# Designing a minibinder for a CopG family regulator

The target is a CopG family transcriptional regulator from Streptomyces, or possibly one domain of it. The binding site comprises its C-terminal strand and tail, together with a loop and the start of a helix.

Target sequence: MPEHSTDTPASGTTTEPQVTRLSVNINEDTAAKLRWYKEHKGISITETVRRAVALLELVERETADGNEVLLKSRDGKSVRQLWLV

Starting minibinder, 94 residues: DNDEKKYTFKELVKLLNKQAKEVKASFKGVKVLSEKKVFRKQKDGTYKLQNIMKLRALIDGKERIVNVIITFTLRKVGDEWIPVALPVADMKLQ

Backbone model:
Amino acid sequence: MPEHSTDTPASGTTTEPQVTRLSVNINEDTAAKLRWYKEHKGISITETVRRAVALLELVERETADGNEVLLKSRDGKSVRQLWLV
Amino acid sequence: DNDEKKYTFKELVKLLNKQAKEVKASFKGVKVLSEKKVFRKQKDGTYKLQNIMKLRALIDGKERIVNVIITFTLRKVGDEWIPVALPVADMKLQ
Repeated sequence: MPEHSTDTPASGTTTEPQVTRLSVNINEDTAAKLRWYKEHKGISITETVRRAVALLELVERETADGNEVLLKSRDGKSVRQLWLV
Repeated sequence: DNDEKKYTFKELVKLLNKQAKEVKASFKGVKVLSEKKVFRKQKDGTYKLQNIMKLRALIDGKERIVNVIITFTLRKVGDEWIPVALPVADMKLQ
């Protein structure tokens, strides 16, 4: 059950799926990445957006808490730090 | 209106210097052996703005040399710049 449902039916108690249409202008570099995921990974634009927002929320929360975001190679020989910008 | 974040070149250099400072501060006993900035246009039309550092630092109780490259990948939009990838710092022990 949704914790913060905003659906308020006029009468009767029916719950319909909440779908929000998103219309945004994006640059070509972003558009190319969305196409790449669709073409090579079979990941829809909707799912890519869901994953991207979830990742953004996690990283922003953790960096606000004073944590760094690091990618460690599996062999441990290199580390890449990333930032949100 | 949908505003993707755009930066002036001066703002990007300021941010790059801040990130370089953060990286240096993350090491114990750090000494900067060398540091330079490189700005180059790539074949794909993007630009890379980099801060290239060689650091000497204490890692696991030993003095080690760490090569650090901080990279911004940018596209030019008029007199401003758009990041087209997240900034990254690649760190490698020598």

All structures and binding effects described here are computed, not measured. Each trial makes substitutions in the template, the best design so far, which changes only where stated.

## The binder's first helix and contact loops

Q: In the binder, E4 hydrogen-bonds to target N27, and Q19 rests on target W83. What does E4L/Q19E do?

A: Predicted affinity decreases sharply, and no reliable complex emerges. The lost hydrogen bond or a new charge beside the tryptophan could be responsible.

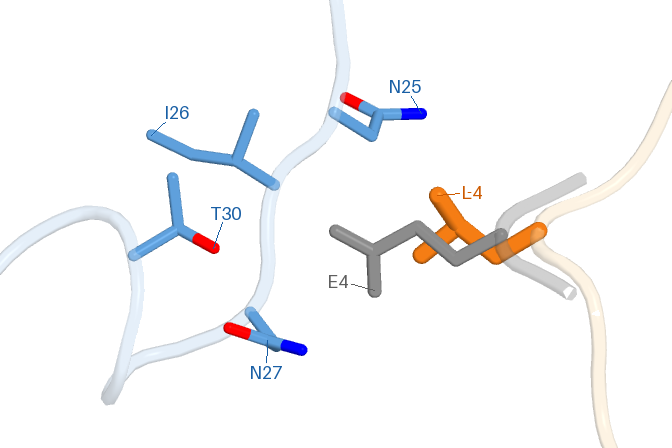
E4L is overlaid on the template's pose near target N27 and T30, with the old side chain gray, the new one orange and target residues blue. Dashes in these pictures mark polar contacts in a single prediction; the text goes by what most predictions agree on, which may be fewer bonds.

Q: Binder Y7 only grazes target V85, while binder Q19 lies against target W83. How does Y7E/Q19M fare?

A: The pair is predicted to be tolerated, without gain. E7 makes no lasting contact, but M19 still meets W83, suggesting that position 19 does not need an amide.

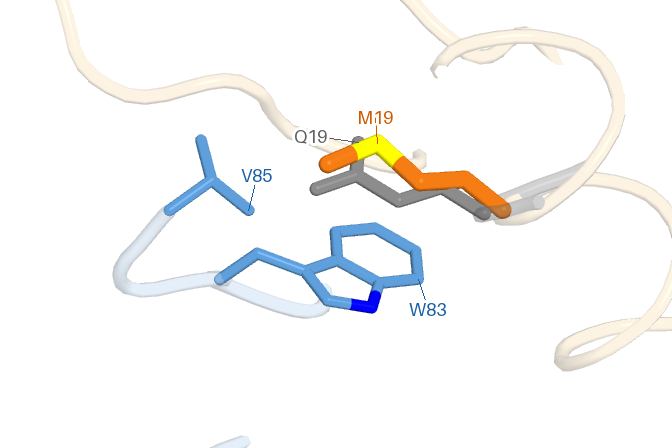
Q19M is shown beside target W83 and V85.

Q: Binder E4 bonds to target N27, and binder V84 touches target D29 and makes a backbone hydrogen bond to target K33. What follows from E4M/V84W?

A: Predicted affinity is about the same. W84 still touches D29, but both hydrogen bonds disappear, so neither seems indispensable here.

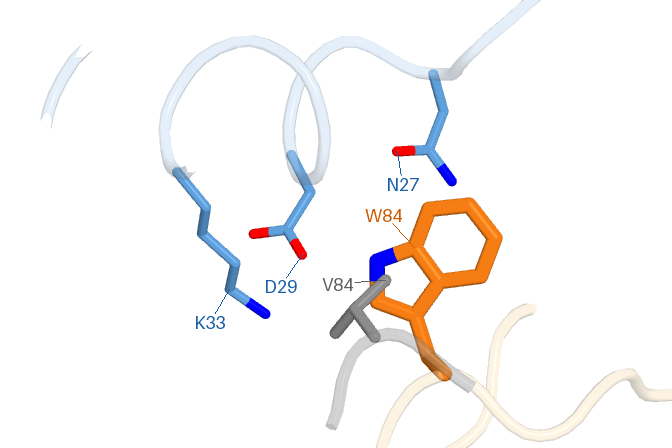
V84W appears with target N27, D29 and K33.

Q: Binder E22 hydrogen-bonds to target W83, and binder V88 leans on target R80. What is the effect of E22K/V88S?

A: The predicted effect is neutral. K22 loses contact, while S88 stays against R80. Binder P87 loses its backbone bond to W83, but new packing by binder I70 and P83 may compensate.

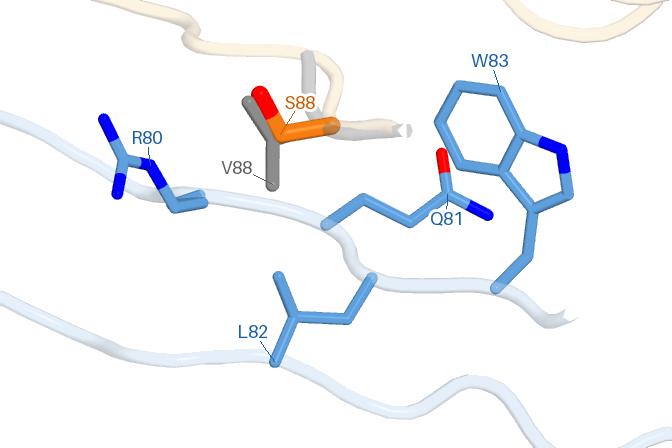
V88S is drawn alongside target R80 through W83.

## The loop facing the target's tail

Q: Binder P87 shares a backbone hydrogen bond with target W83 and nestles against target W83 and V85. What happens with P87V?

A: The substitution is predicted to be very damaging, leaving no dependable pose. Valine is also nonpolar, so proline's ring shape or backbone restraint probably matters.

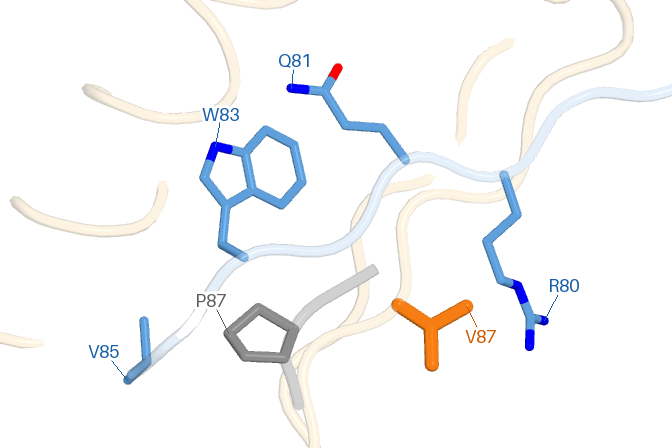
P87V is overlaid on the template's pose near target W83 and V85.

Q: How does P87A, with a smaller side chain at the same contact, compare with the template?

A: It is far inferior by the score, with no convincing complex. Excess bulk cannot explain both results, which supports the idea that proline shapes this loop.

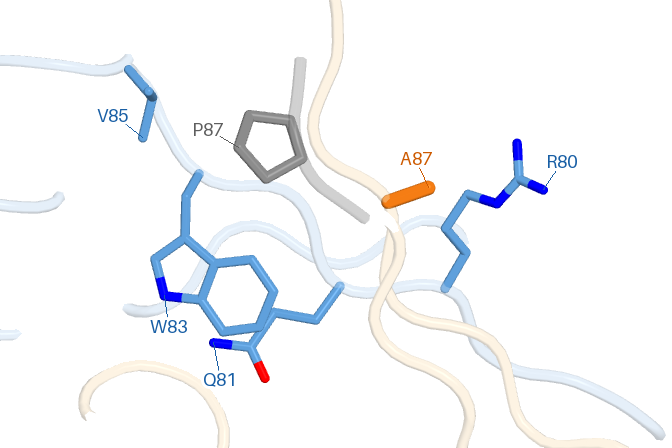
P87A is overlaid on the template's pose beside target W83 and V85.

Q: Binder I82 skims target N27, and binder L86 contacts target L84. What does I82Y/L86R do?

A: The modelled interaction gets weaker, and the pose is uncertain. A charged arginine may suit the target leucine poorly, although the tyrosine could also contribute.

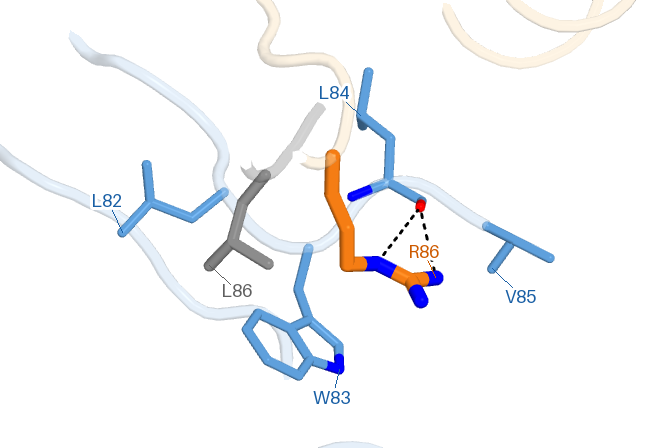
L86R is shown with target L82 through V85.

## The N-terminal loop and the pairing strand

Q: Binder E4 touches and hydrogen-bonds to target N27. What comes of shortening it with E4D?

A: Predicted affinity increases, and this design becomes the template. D4 makes the same contacts, so they do not explain the gain. A shorter side chain may cost less flexibility on binding.

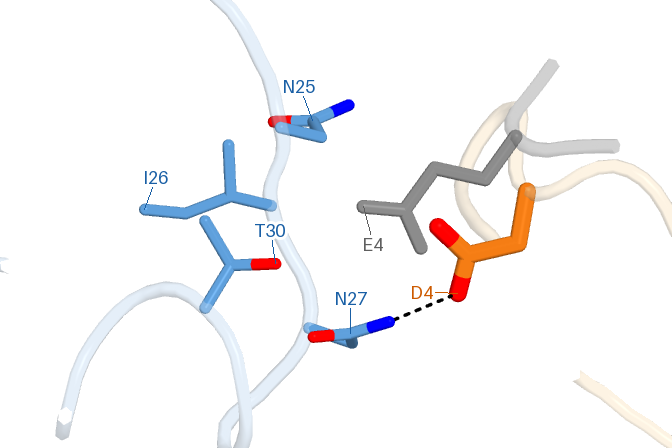
E4D appears near target N25, I26, N27 and T30.

Q: Binder D90 forms a salt bridge with target R80. Binder M91 pairs with the backbone of target V79 and touches target V79 and Q81. How does D90N/M91R fare?

A: The predicted effect is strongly negative, with no reliable pose. Removing an acid and adding a positive charge near R80 plausibly turns attraction into repulsion.

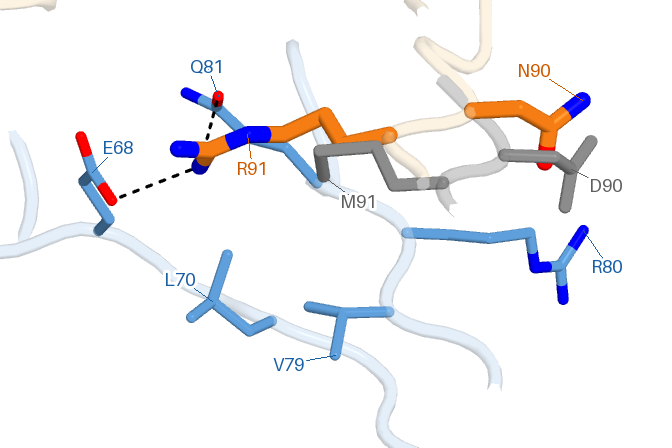
D90N/M91R is drawn with target E68, V79, R80 and Q81.

Q: Binder A89 pairs with the backbone of target Q81 and sits against target W83. What does A89E do?

A: Predicted affinity decreases greatly, and the binder finds no settled position. Glutamate may be too large or too polar for the space beside W83.

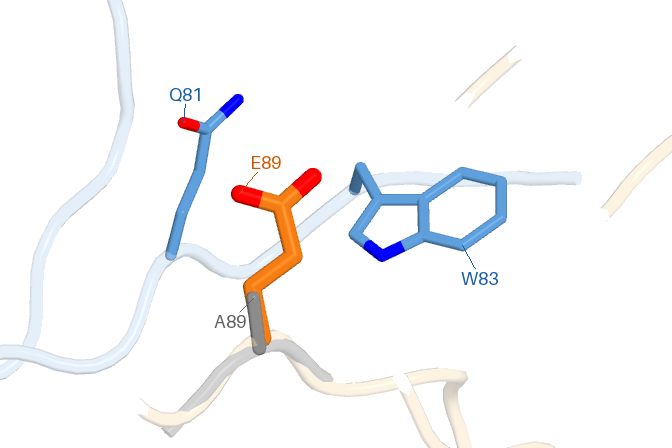
A89E is shown beside target Q81 and W83.

Q: Binder K92 touches target S78. What if the same substitution at A89 comes as A89E/K92R?

A: This trial is also predicted to be highly damaging, with no trustworthy complex. The conservative change at 92 apparently cannot offset the glutamate.

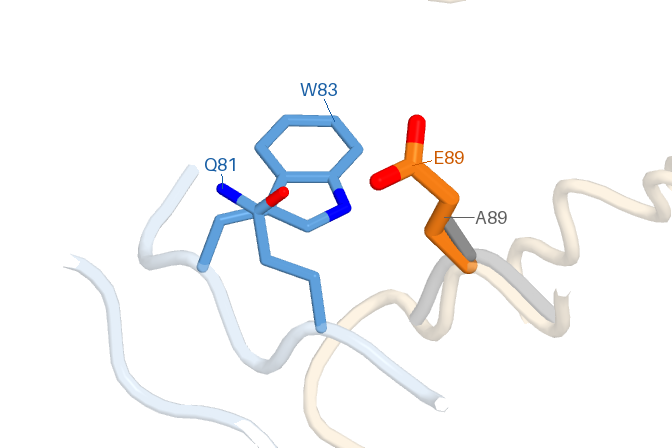
A89E, from the double substitution, appears with target Q81 and W83.

Q: Binder D4 bonds to target N27, and binder M91 lies across target V79 and Q81. What follows from D4Y/M91F?

A: The modelled interaction gets stronger, and both substitutions enter the template. Y4 packs against target I26 and N27 and hydrogen-bonds to N27, including its backbone, and to target T30. F91 keeps the backbone bond and packing with V79 but leaves Q81. The tyrosine's wider network may explain the gain, though neither substitution is tested alone.

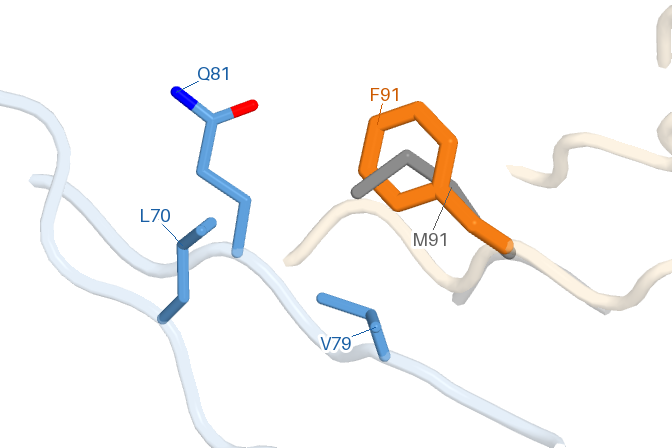
M91F is drawn near target L70, V79 and Q81.

## Around target D29 and W83

Q: Binder V84 contacts target D29 and K33, while binder L86 now only brushes target L82, W83 and L84. What does V84L/L86F do?

A: The variant is far inferior by the score. Binder L84 retains the old contacts and F86 presses against target L82 and L84, but binder Y4 loses its hydrogen bonds to target N27. Added bulk may shift the binder at the expense of that network.

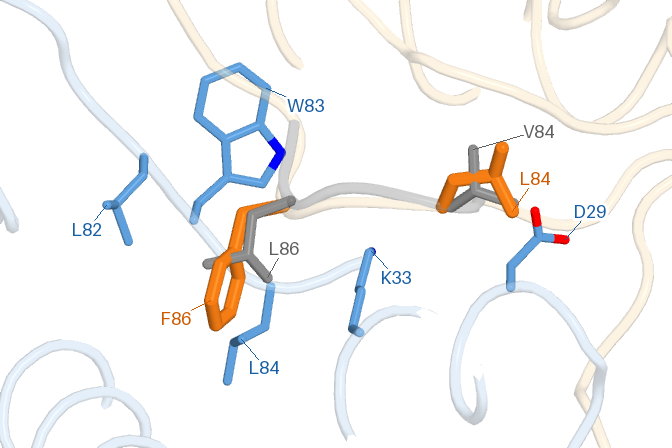
V84L/L86F is shown with target D29, K33, L82 and L84.

Q: Binder R75 forms a salt bridge with target D29, and binder A89 pairs with the backbone of target Q81. How does R75Y/A89Y fare?

A: The modelled interaction gets much weaker, with no dependable pose. Tyrosine cannot preserve the salt bridge, and a ring at 89 probably crowds the paired strands.

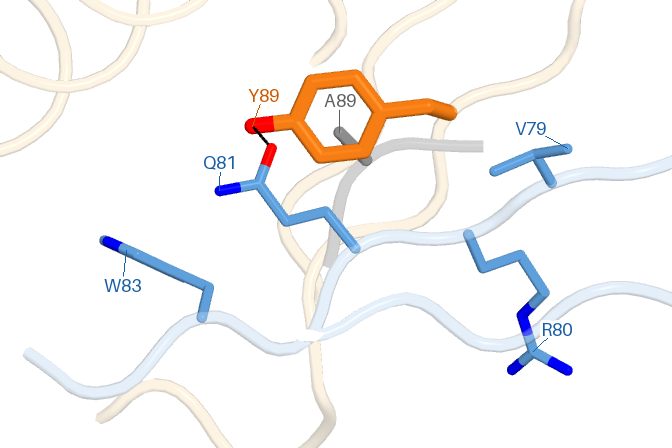
A89Y appears alongside target V79, R80, Q81 and W83.

Q: Binder Q19 rests on target W83, whereas binder G29, in a loop, has no lasting target contact. What is the effect of Q19F/G29K?

A: The pair is predicted to be advantageous and is carried forward. F19 reaches both target W83 and V85, and binder E22, V23 and L86 regain contacts lost with D4Y/M91F. K29 makes no steady contact, so nonpolar packing by F19 is the likelier cause, though it is not isolated.

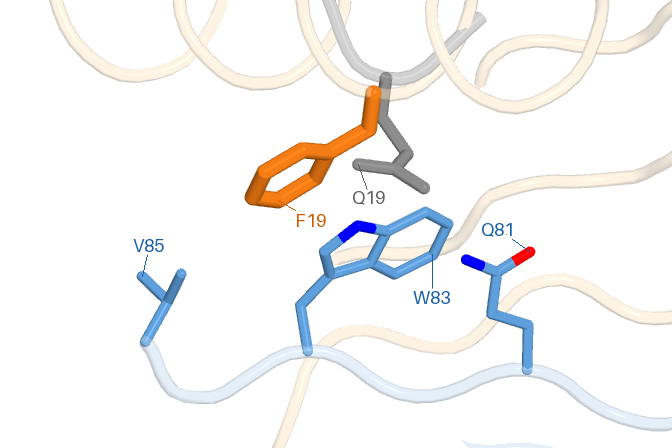
Q19F is drawn beside target Q81, W83 and V85.

Q: Binder A85 lightly touches target V85, and binder A89 meets target Q81 and W83. What happens with A85E/A89V?

A: Predicted affinity decreases steeply, and no reliable complex forms. Even valine may be too large at 89, although a charge near the nonpolar tail could also hurt.

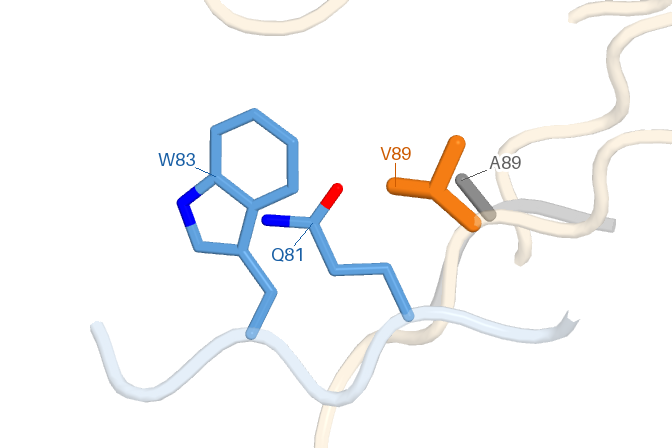
A89V is shown next to target Q81 and W83.

Q: Binder F19 spans target W83 and V85. What does adding a hydroxyl through F19Y do?

A: The predicted effect is negative. Y19 keeps W83 but loses V85, and binder V88 loses contact with target L82. The hydroxyl may keep the ring from settling into this nonpolar patch.

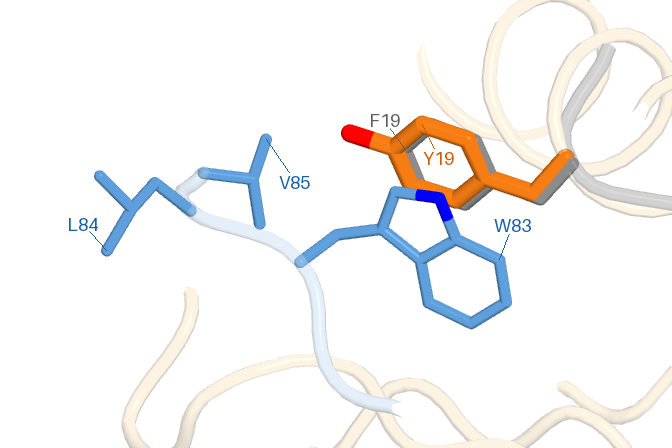
F19Y appears with target W83, L84 and V85.

## The whole interface

The best design carries E4Y/Q19F/G29K/M91F relative to the start. Its predicted affinity is much higher, and its interface is modelled with confidence.

Final sequence: DNDYKKYTFKELVKLLNKFAKEVKASFKKVKVLSEKKVFRKQKDGTYKLQNIMKLRALIDGKERIVNVIITFTLRKVGDEWIPVALPVADFKLQ

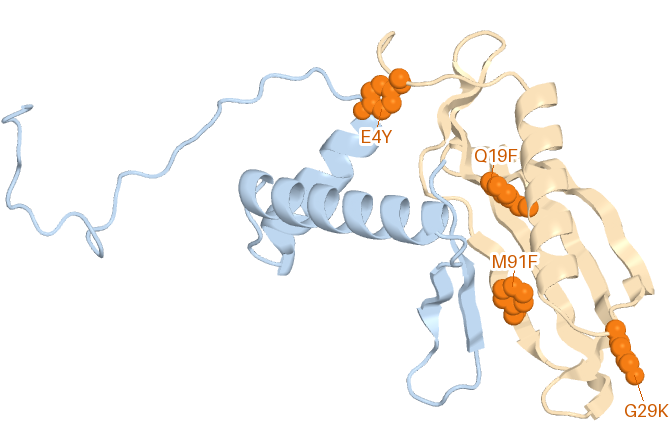
The final complex shows the target in pale blue and the binder in pale orange, with side chains that differ from the start as orange spheres.

The predictions favor a binder whose positions 87, 89 and 91 pair with the backbone of target W83, Q81 and V79. Proline is preferred at 87 and a small alanine at 89, while 91 accommodates phenylalanine or methionine. Around this core, the favored design places phenylalanine at 19 against target W83 and V85, and a hydrogen-bonding tyrosine at 4 beside target N27 and T30. It also keeps salt bridges from binder D90 to target R80 and from binder R75 to target D29.

The predictions argue against replacing binder P87, enlarging A89 or adding a hydroxyl to F19. On the less direct evidence of paired substitutions, they also disfavor extra bulk at binder positions 84 and 86 together, charges at 19, 85 or 86, and a more positive strand beside target R80.